The target is the copper resistance protein NlpE from Bacteroidales.

Target sequence: MTSPLASGMDSIAGTYCGVLPPDVETTLTLNADGTYLLIQTFKEKQNEQERLRGTFQVLDYNILMLVHPSSGEHTFYKVKDANHIILIDSFGNEPKKENRDNYALIKK

Starting binder sequence: QDKIRTFRLKITPDFSEKLLKSFLQHIDDYGYKFKPGKKELVVRASQPFLSQILRVFGRVNEGIKNLYEQALEFIKQ

All structures and mutation effects described here come from computation, and none from experiment.

## Design 1: Gln52Val

Gln52, in the binder's second helix, rests against the target's Thr75. Replacing it with valine is predicted to strengthen binding, and this design becomes the incumbent. Val52 only grazes the target strand at Glu73, His74 and Thr75. Added contact does not explain the gain, though a compact side chain may be easier to accommodate than a flexible, polar one.

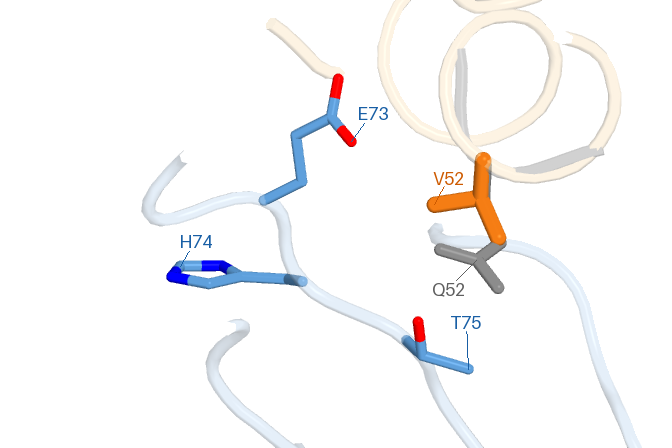
Gln52Val near target Glu73, His74 and Thr75, with the old side chain gray, the new one orange and target residues blue. The close-ups each come from a single predicted structure, whose polar contacts are dashed; the text goes by what most predictions agree on, which may be fewer bonds.

## Design 2: Tyr30Leu

In the binder's first helix, Tyr30 hydrogen-bonds to the backbone of target Leu87 and nestles among Leu87, Ile88, Glu94, Pro95 and Tyr103. Leucine is expected to hurt, so tyrosine stays. Leu30 keeps target Pro95 and picks up Asp89 and Asn93, while binder Lys18 loses a salt bridge to target Glu44. Leucine is probably too short to reach Leu87 and Tyr103.

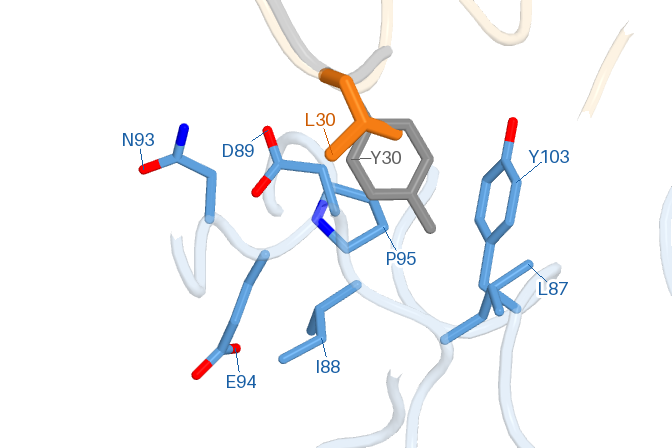
Tyr30Leu among target Leu87, Ile88, Asp89, Asn93, Glu94, Pro95 and Tyr103.

## Design 3: His26Val

His26 of the binder's first helix touches target Pro21 and Tyr103. The valine variant is predicted to bind more tightly and takes over as the incumbent. Val26 keeps both partners, and binder Asp2 gains contact with target Ser90. A small nonpolar side chain may suit these two rings better than a polar imidazole does.

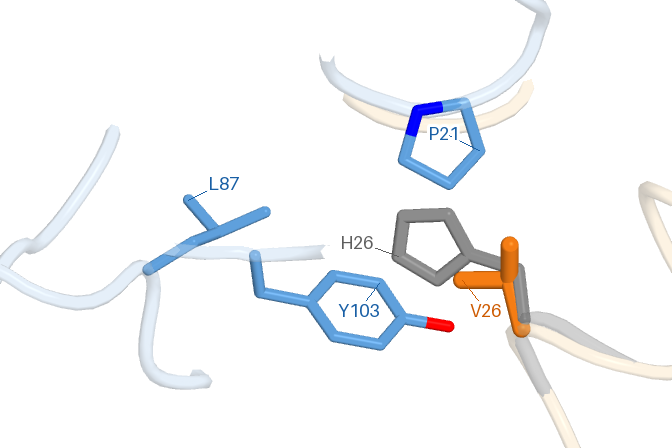
His26Val with target Pro21, Leu87 and Tyr103.

## Design 4: Phe49Tyr

This mutation adds a hydroxyl to binder Phe49, a second-helix residue lying against target Asp89. The predicted effect is negative, and the mutation is dropped. Tyr49 still touches Asp89, but binder Asp2 and Arg55 lose their packing against target Ser90 and His68, respectively. Making room for the hydroxyl may shift the binder.

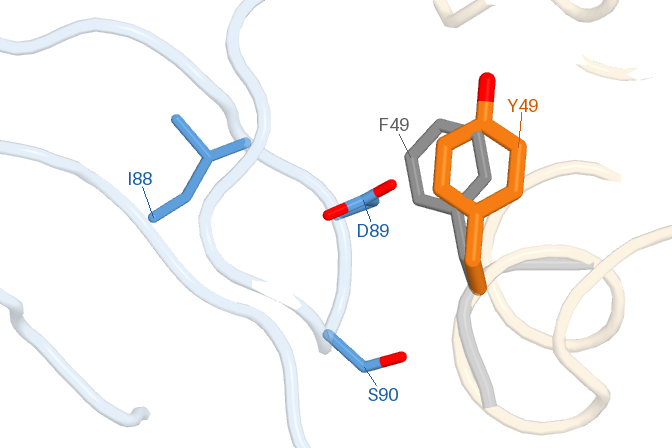
Phe49Tyr beside target Ile88, Asp89 and Ser90.

## Design 5: Phe57Met

Further along the binder's second helix, Phe57 covers target Pro21 and Pro22. Methionine is predicted to weaken binding, so the incumbent stands. Met57 reaches both prolines, and binder Leu19 gains contact with Pro22. The difference is probably one of shape, since a flat aromatic face stacks well against proline rings.

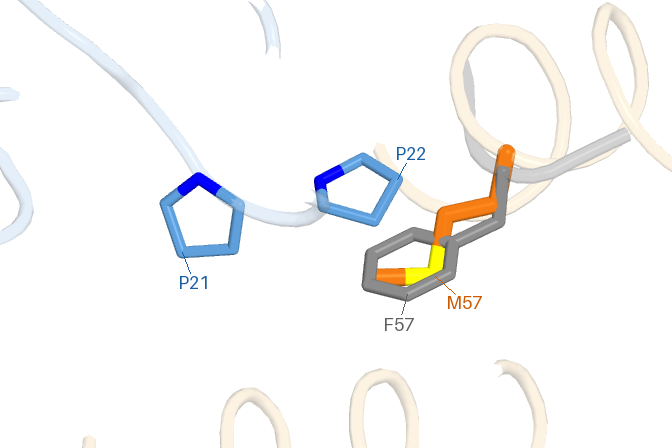
Phe57Met against target Pro21 and Pro22.

## Design 6: Tyr30Trp

A larger ring replaces binder Tyr30, which bonds to the target's Leu87 backbone in the pocket lined by Pro95 and Tyr103. Predicted binding is about the same, and tyrosine is retained. Trp30 keeps all the packing partners, adds target Asp89 and Asn93, and hydrogen-bonds to the Asn93 backbone instead. The pocket seems to accept extra bulk without rewarding it.

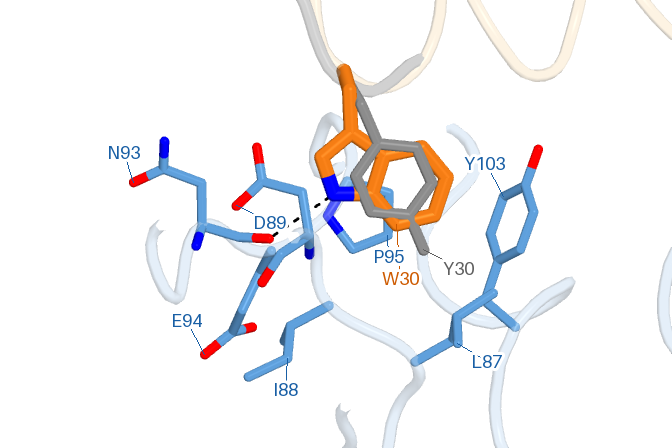
Tyr30Trp among target Leu87, Ile88, Asp89, Asn93, Glu94, Pro95 and Tyr103.

## Design 7: Tyr30Phe

Here binder Tyr30 loses the hydroxyl that bonds to the backbone of target Leu87. This is expected to neither help nor hurt, leaving the incumbent in place. Phe30 preserves the ring's packing, including against target Leu87 and Tyr103, and also meets Asp89. The hydrogen bond appears dispensable while that packing remains.

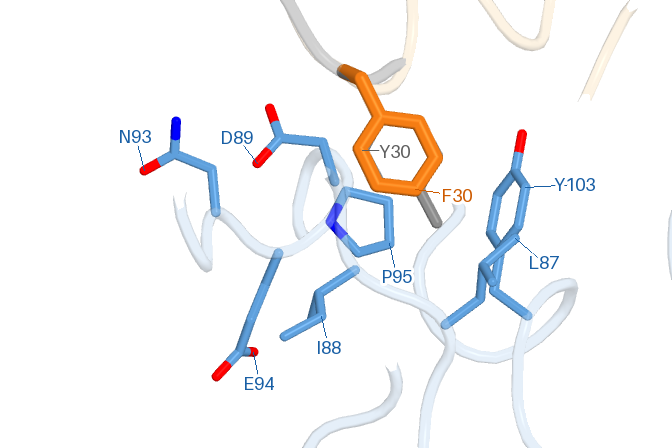
Tyr30Phe among target Leu87, Ile88, Asp89, Asn93, Glu94, Pro95 and Tyr103.

## Design 8: Ser51Asn

Ser51, on the binder's second helix, makes only glancing contact with target Glu73. The predicted effect of asparagine is neutral, and serine stays. Asn51 engages Glu73 just as lightly, which probably explains why the longer side chain adds nothing.

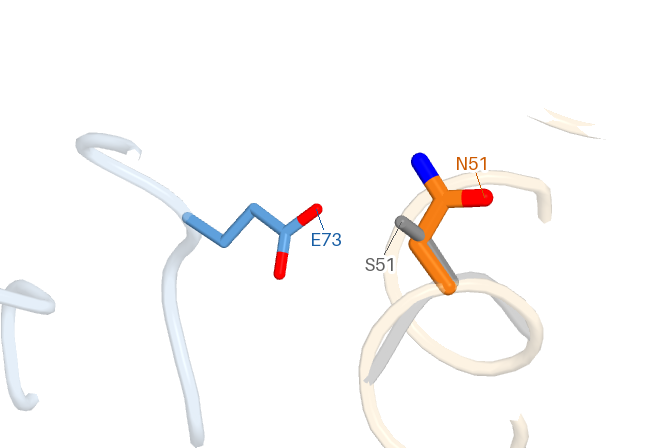
Ser51Asn near target Glu73.

## Design 9: Asp28Trp

Asp28 in the binder's first helix forms a salt bridge with target Lys96. Tryptophan leaves predicted binding essentially unchanged and is not carried forward. Its ring lies against Lys96, so packing along the lysine may make up for the lost charge pair, or neither interaction may contribute much.

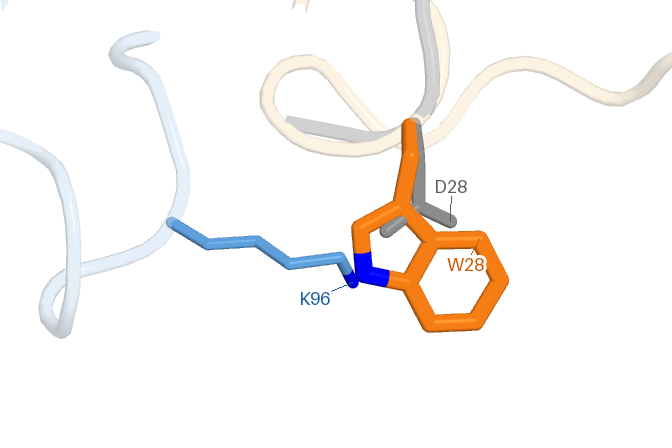
Asp28Trp beside target Lys96.

## Design 10: Arg59Ser

From the binder's second helix, Arg59 leans on target Phe42, forms salt bridges with Glu48 and Glu50, and makes a backbone hydrogen bond to Lys45. The serine variant is predicted to bind about as tightly, so the incumbent holds. Ser59 loses both salt bridges but keeps the Phe42 and Lys45 contacts, and binder Val60 now touches Lys45. The charge pairs may do little more than repay the cost of displacing water.

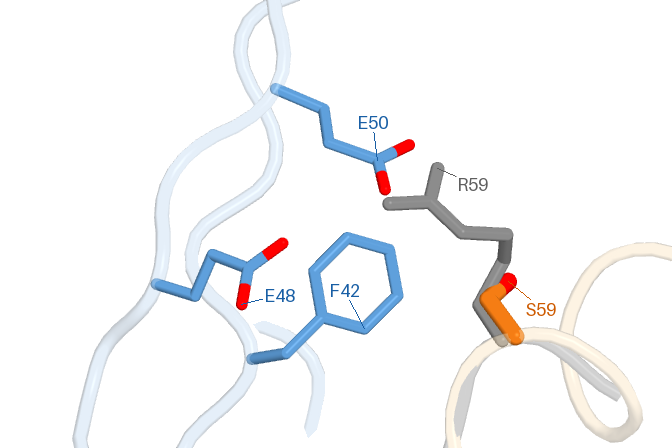
Arg59Ser with target Phe42, Glu48 and Glu50.

## Design 11: Pro48Asn

Pro48, early in the binder's second helix, sits against target Ser90. Asparagine is expected to help, and this design becomes the incumbent. Asn48 packs against target His74 and hydrogen-bonds to its backbone, while binder Val52 settles onto Glu73. In exchange, binder Ser46 and Arg59 lose their hydrogen bonds to target Ser90 and Lys45, and binder Tyr32 no longer packs against target Asp89. The gain plausibly comes from tying the helix to the target strand through an amide, a bond that proline's side chain cannot make.

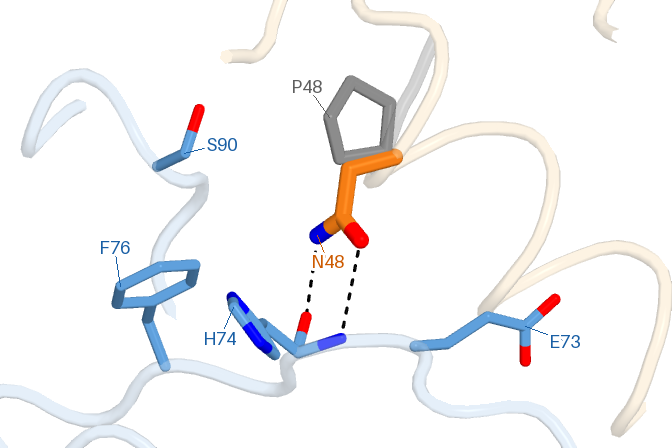
Pro48Asn with target Glu73, His74, Phe76 and Ser90.

## Design 12: Phe57Tyr

Binder Phe57, which lies over target Pro21 and Pro22, gains a hydroxyl. No appreciable change in binding is predicted, and phenylalanine remains. Tyr57 touches the same prolines. Set beside the methionine result, this suggests that the aromatic ring is what matters here.

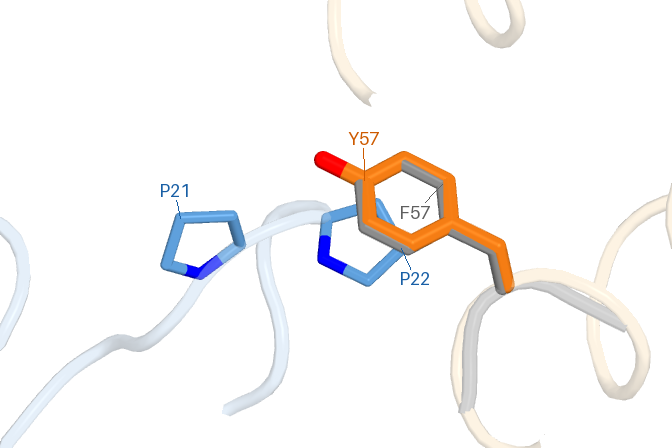
Phe57Tyr against target Pro21 and Pro22.

## Design 13: Arg59Gln

A neutral amide replaces binder Arg59, which touches target Phe42 and pairs with Glu48 and Glu50. The predicted effect is negligible, so arginine stays. Gln59 keeps Phe42, hydrogen-bonds to Glu50 and restores the backbone bond to target Lys45, while binder Leu19 meets target Glu44. Positive charge again looks optional at this position.

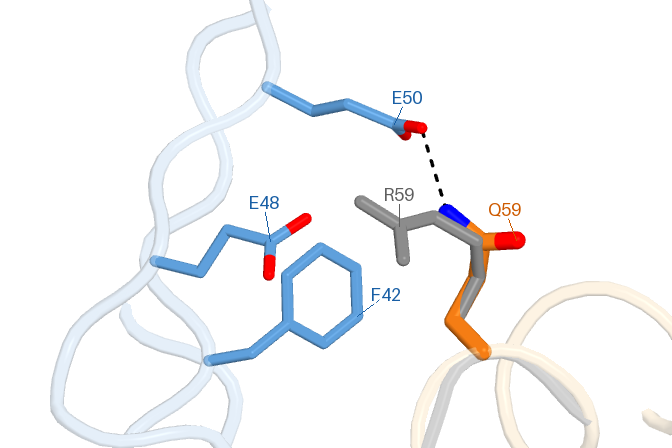
Arg59Gln with target Phe42, Glu48 and Glu50.

## Design 14: Lys18Gly

Lys18, in the binder's first helix, has a salt bridge to target Glu44. Removing its side chain is expected to make little difference, and the incumbent is kept. Gly18 has no lasting contact with the target. The bridge therefore seems minor, and its loss is unlikely to explain the Tyr30Leu result.

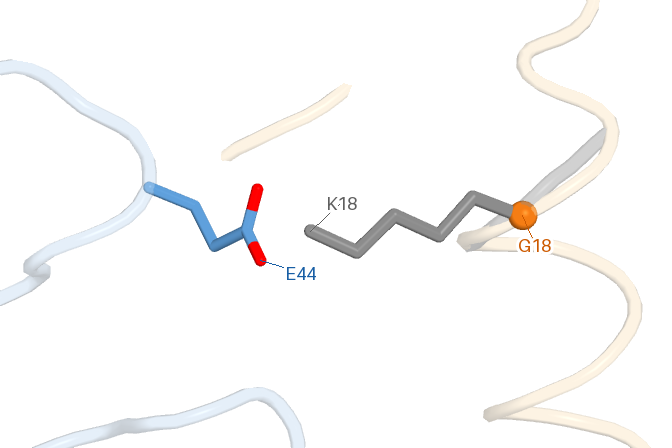
Lys18Gly near target Glu44.

## Design 15: Leu19Ala

The next binder residue, Leu19, just brushes target Pro22. With alanine, predicted binding stays level, and the mutation is not adopted. Ala19 makes no consistent target contact, while binder Val60 comes against Pro22. Leucine probably has little to lose at this edge of the interface.

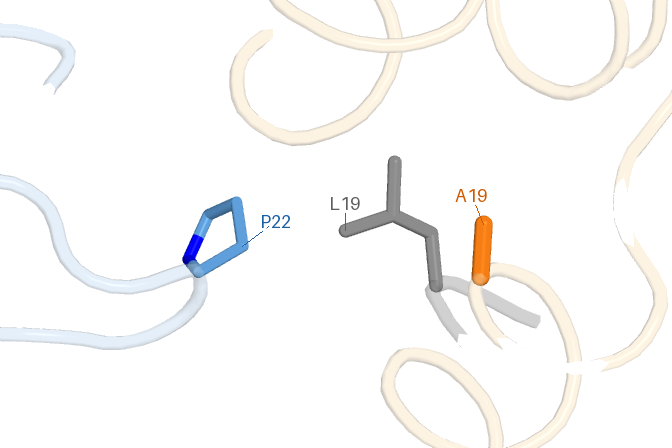
Leu19Ala near target Pro22.

## Design 16: Tyr30Arg

A long, charged side chain replaces binder Tyr30, whose ring touches target Leu87, Ile88, Glu94, Pro95 and Tyr103. The variant is predicted to bind about as well as the incumbent, which stays. Arg30 preserves the hydrogen bond to the Leu87 backbone and the packing against Pro95 and Tyr103. Reach thus appears more important than aromaticity, since arginine engages both Leu87 and Tyr103 where leucine engages neither.

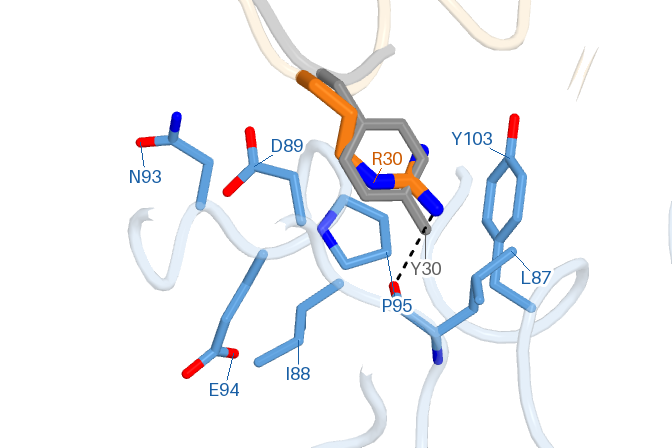
Tyr30Arg among target Leu87, Ile88, Asp89, Asn93, Glu94, Pro95 and Tyr103.

## Design 17: Tyr30Phe alongside Asn48

Binder Tyr30 again gives up the hydroxyl that bonds to target Leu87, this time in a binder carrying Asn48. The predicted effect is once more neutral, and tyrosine is kept. Phe30 lacks the hydrogen bond but holds every packing partner, supporting the idea that the ring alone is sufficient.

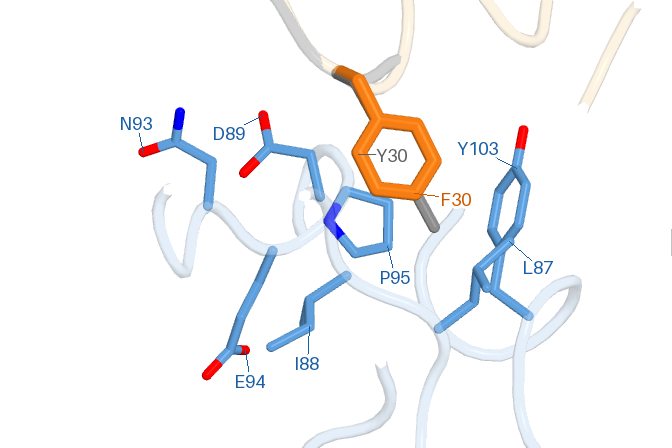
Tyr30Phe with target Leu87, Ile88, Asp89, Asn93, Glu94, Pro95 and Tyr103.

## Design 18: Arg59Lys

This mutation shortens binder Arg59, the partner of target Phe42, Glu48 and Glu50, while preserving its charge. It is predicted to neither strengthen nor weaken binding and is set aside. Lys59 touches Phe42, forms a salt bridge only with Glu50, and makes the backbone bond to target Lys45. Every residue tried here keeps the Phe42 contact, which may be why they fare alike.

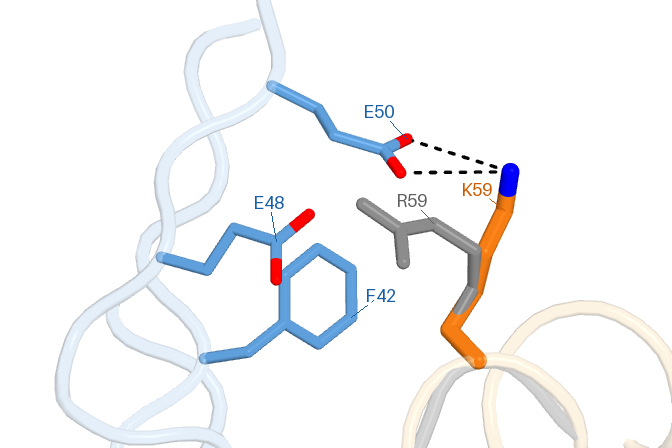
Arg59Lys with target Phe42, Glu48 and Glu50.

## Design 19: Arg55Asn

Arg55 of the binder's second helix packs against and hydrogen-bonds to target His68, and has a salt bridge with Glu73. Asparagine is expected to leave binding much as it is, so the incumbent remains. Asn55 only skims Glu73, and binder Val52 also loses its packing there. The contacts do not explain why these losses cost so little.

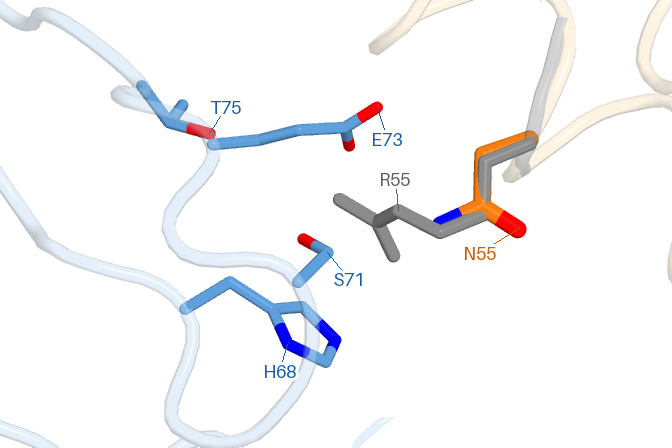
Arg55Asn with target His68, Ser71, Glu73 and Thr75.

## The final incumbent

The best design overall is design 11, which carries Gln52Val, His26Val and Pro48Asn. It is predicted to bind far more tightly than the starting binder, and its interface is modelled with confidence.

Final binder sequence: QDKIRTFRLKITPDFSEKLLKSFLQVIDDYGYKFKPGKKELVVRASQNFLSVILRVFGRVNEGIKNLYEQALEFIKQ

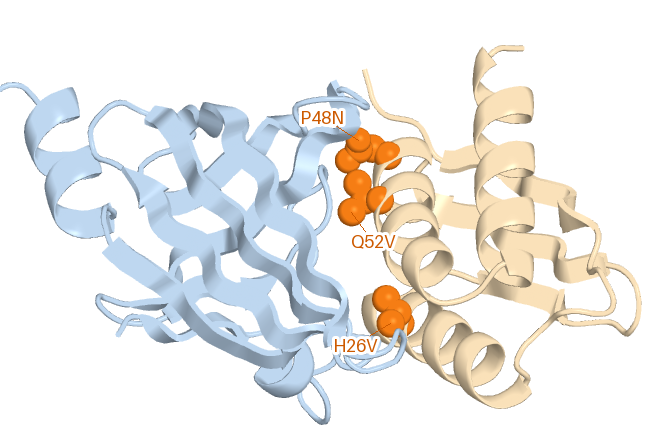
The whole final complex, with the target pale blue, the binder pale orange and the side chains that differ from the start as orange spheres.

## What the predictions favor

On the binder's first helix, the predictions favor a small nonpolar valine over histidine at 26, against target Pro21 and Tyr103. Position 30 appears to need a side chain that reaches target Leu87 and Tyr103, and tyrosine, phenylalanine, tryptophan and arginine all serve.

On the second helix, they favor asparagine at 48, bonding to the backbone of target His74, and a compact valine at 52 beside the same strand. Phenylalanine is preferred to tyrosine at 49, next to target Asp89, while either ring suits position 57 over Pro21 and Pro22.

The modelled interface also includes binder Asp29, hydrogen-bonded to target Lys96, Asn99 and Tyr103, and binder Asp2, Ile4 and Ser46 around target Phe91, although no mutation tests these. The salt bridges from binder positions 18, 28, 55 and 59 can be given up one position at a time with little predicted cost. The substitutions to avoid are leucine at 30, tyrosine at 49 and methionine at 57. Overall, the predictions favor a well-fitting side chain more than charge pairing.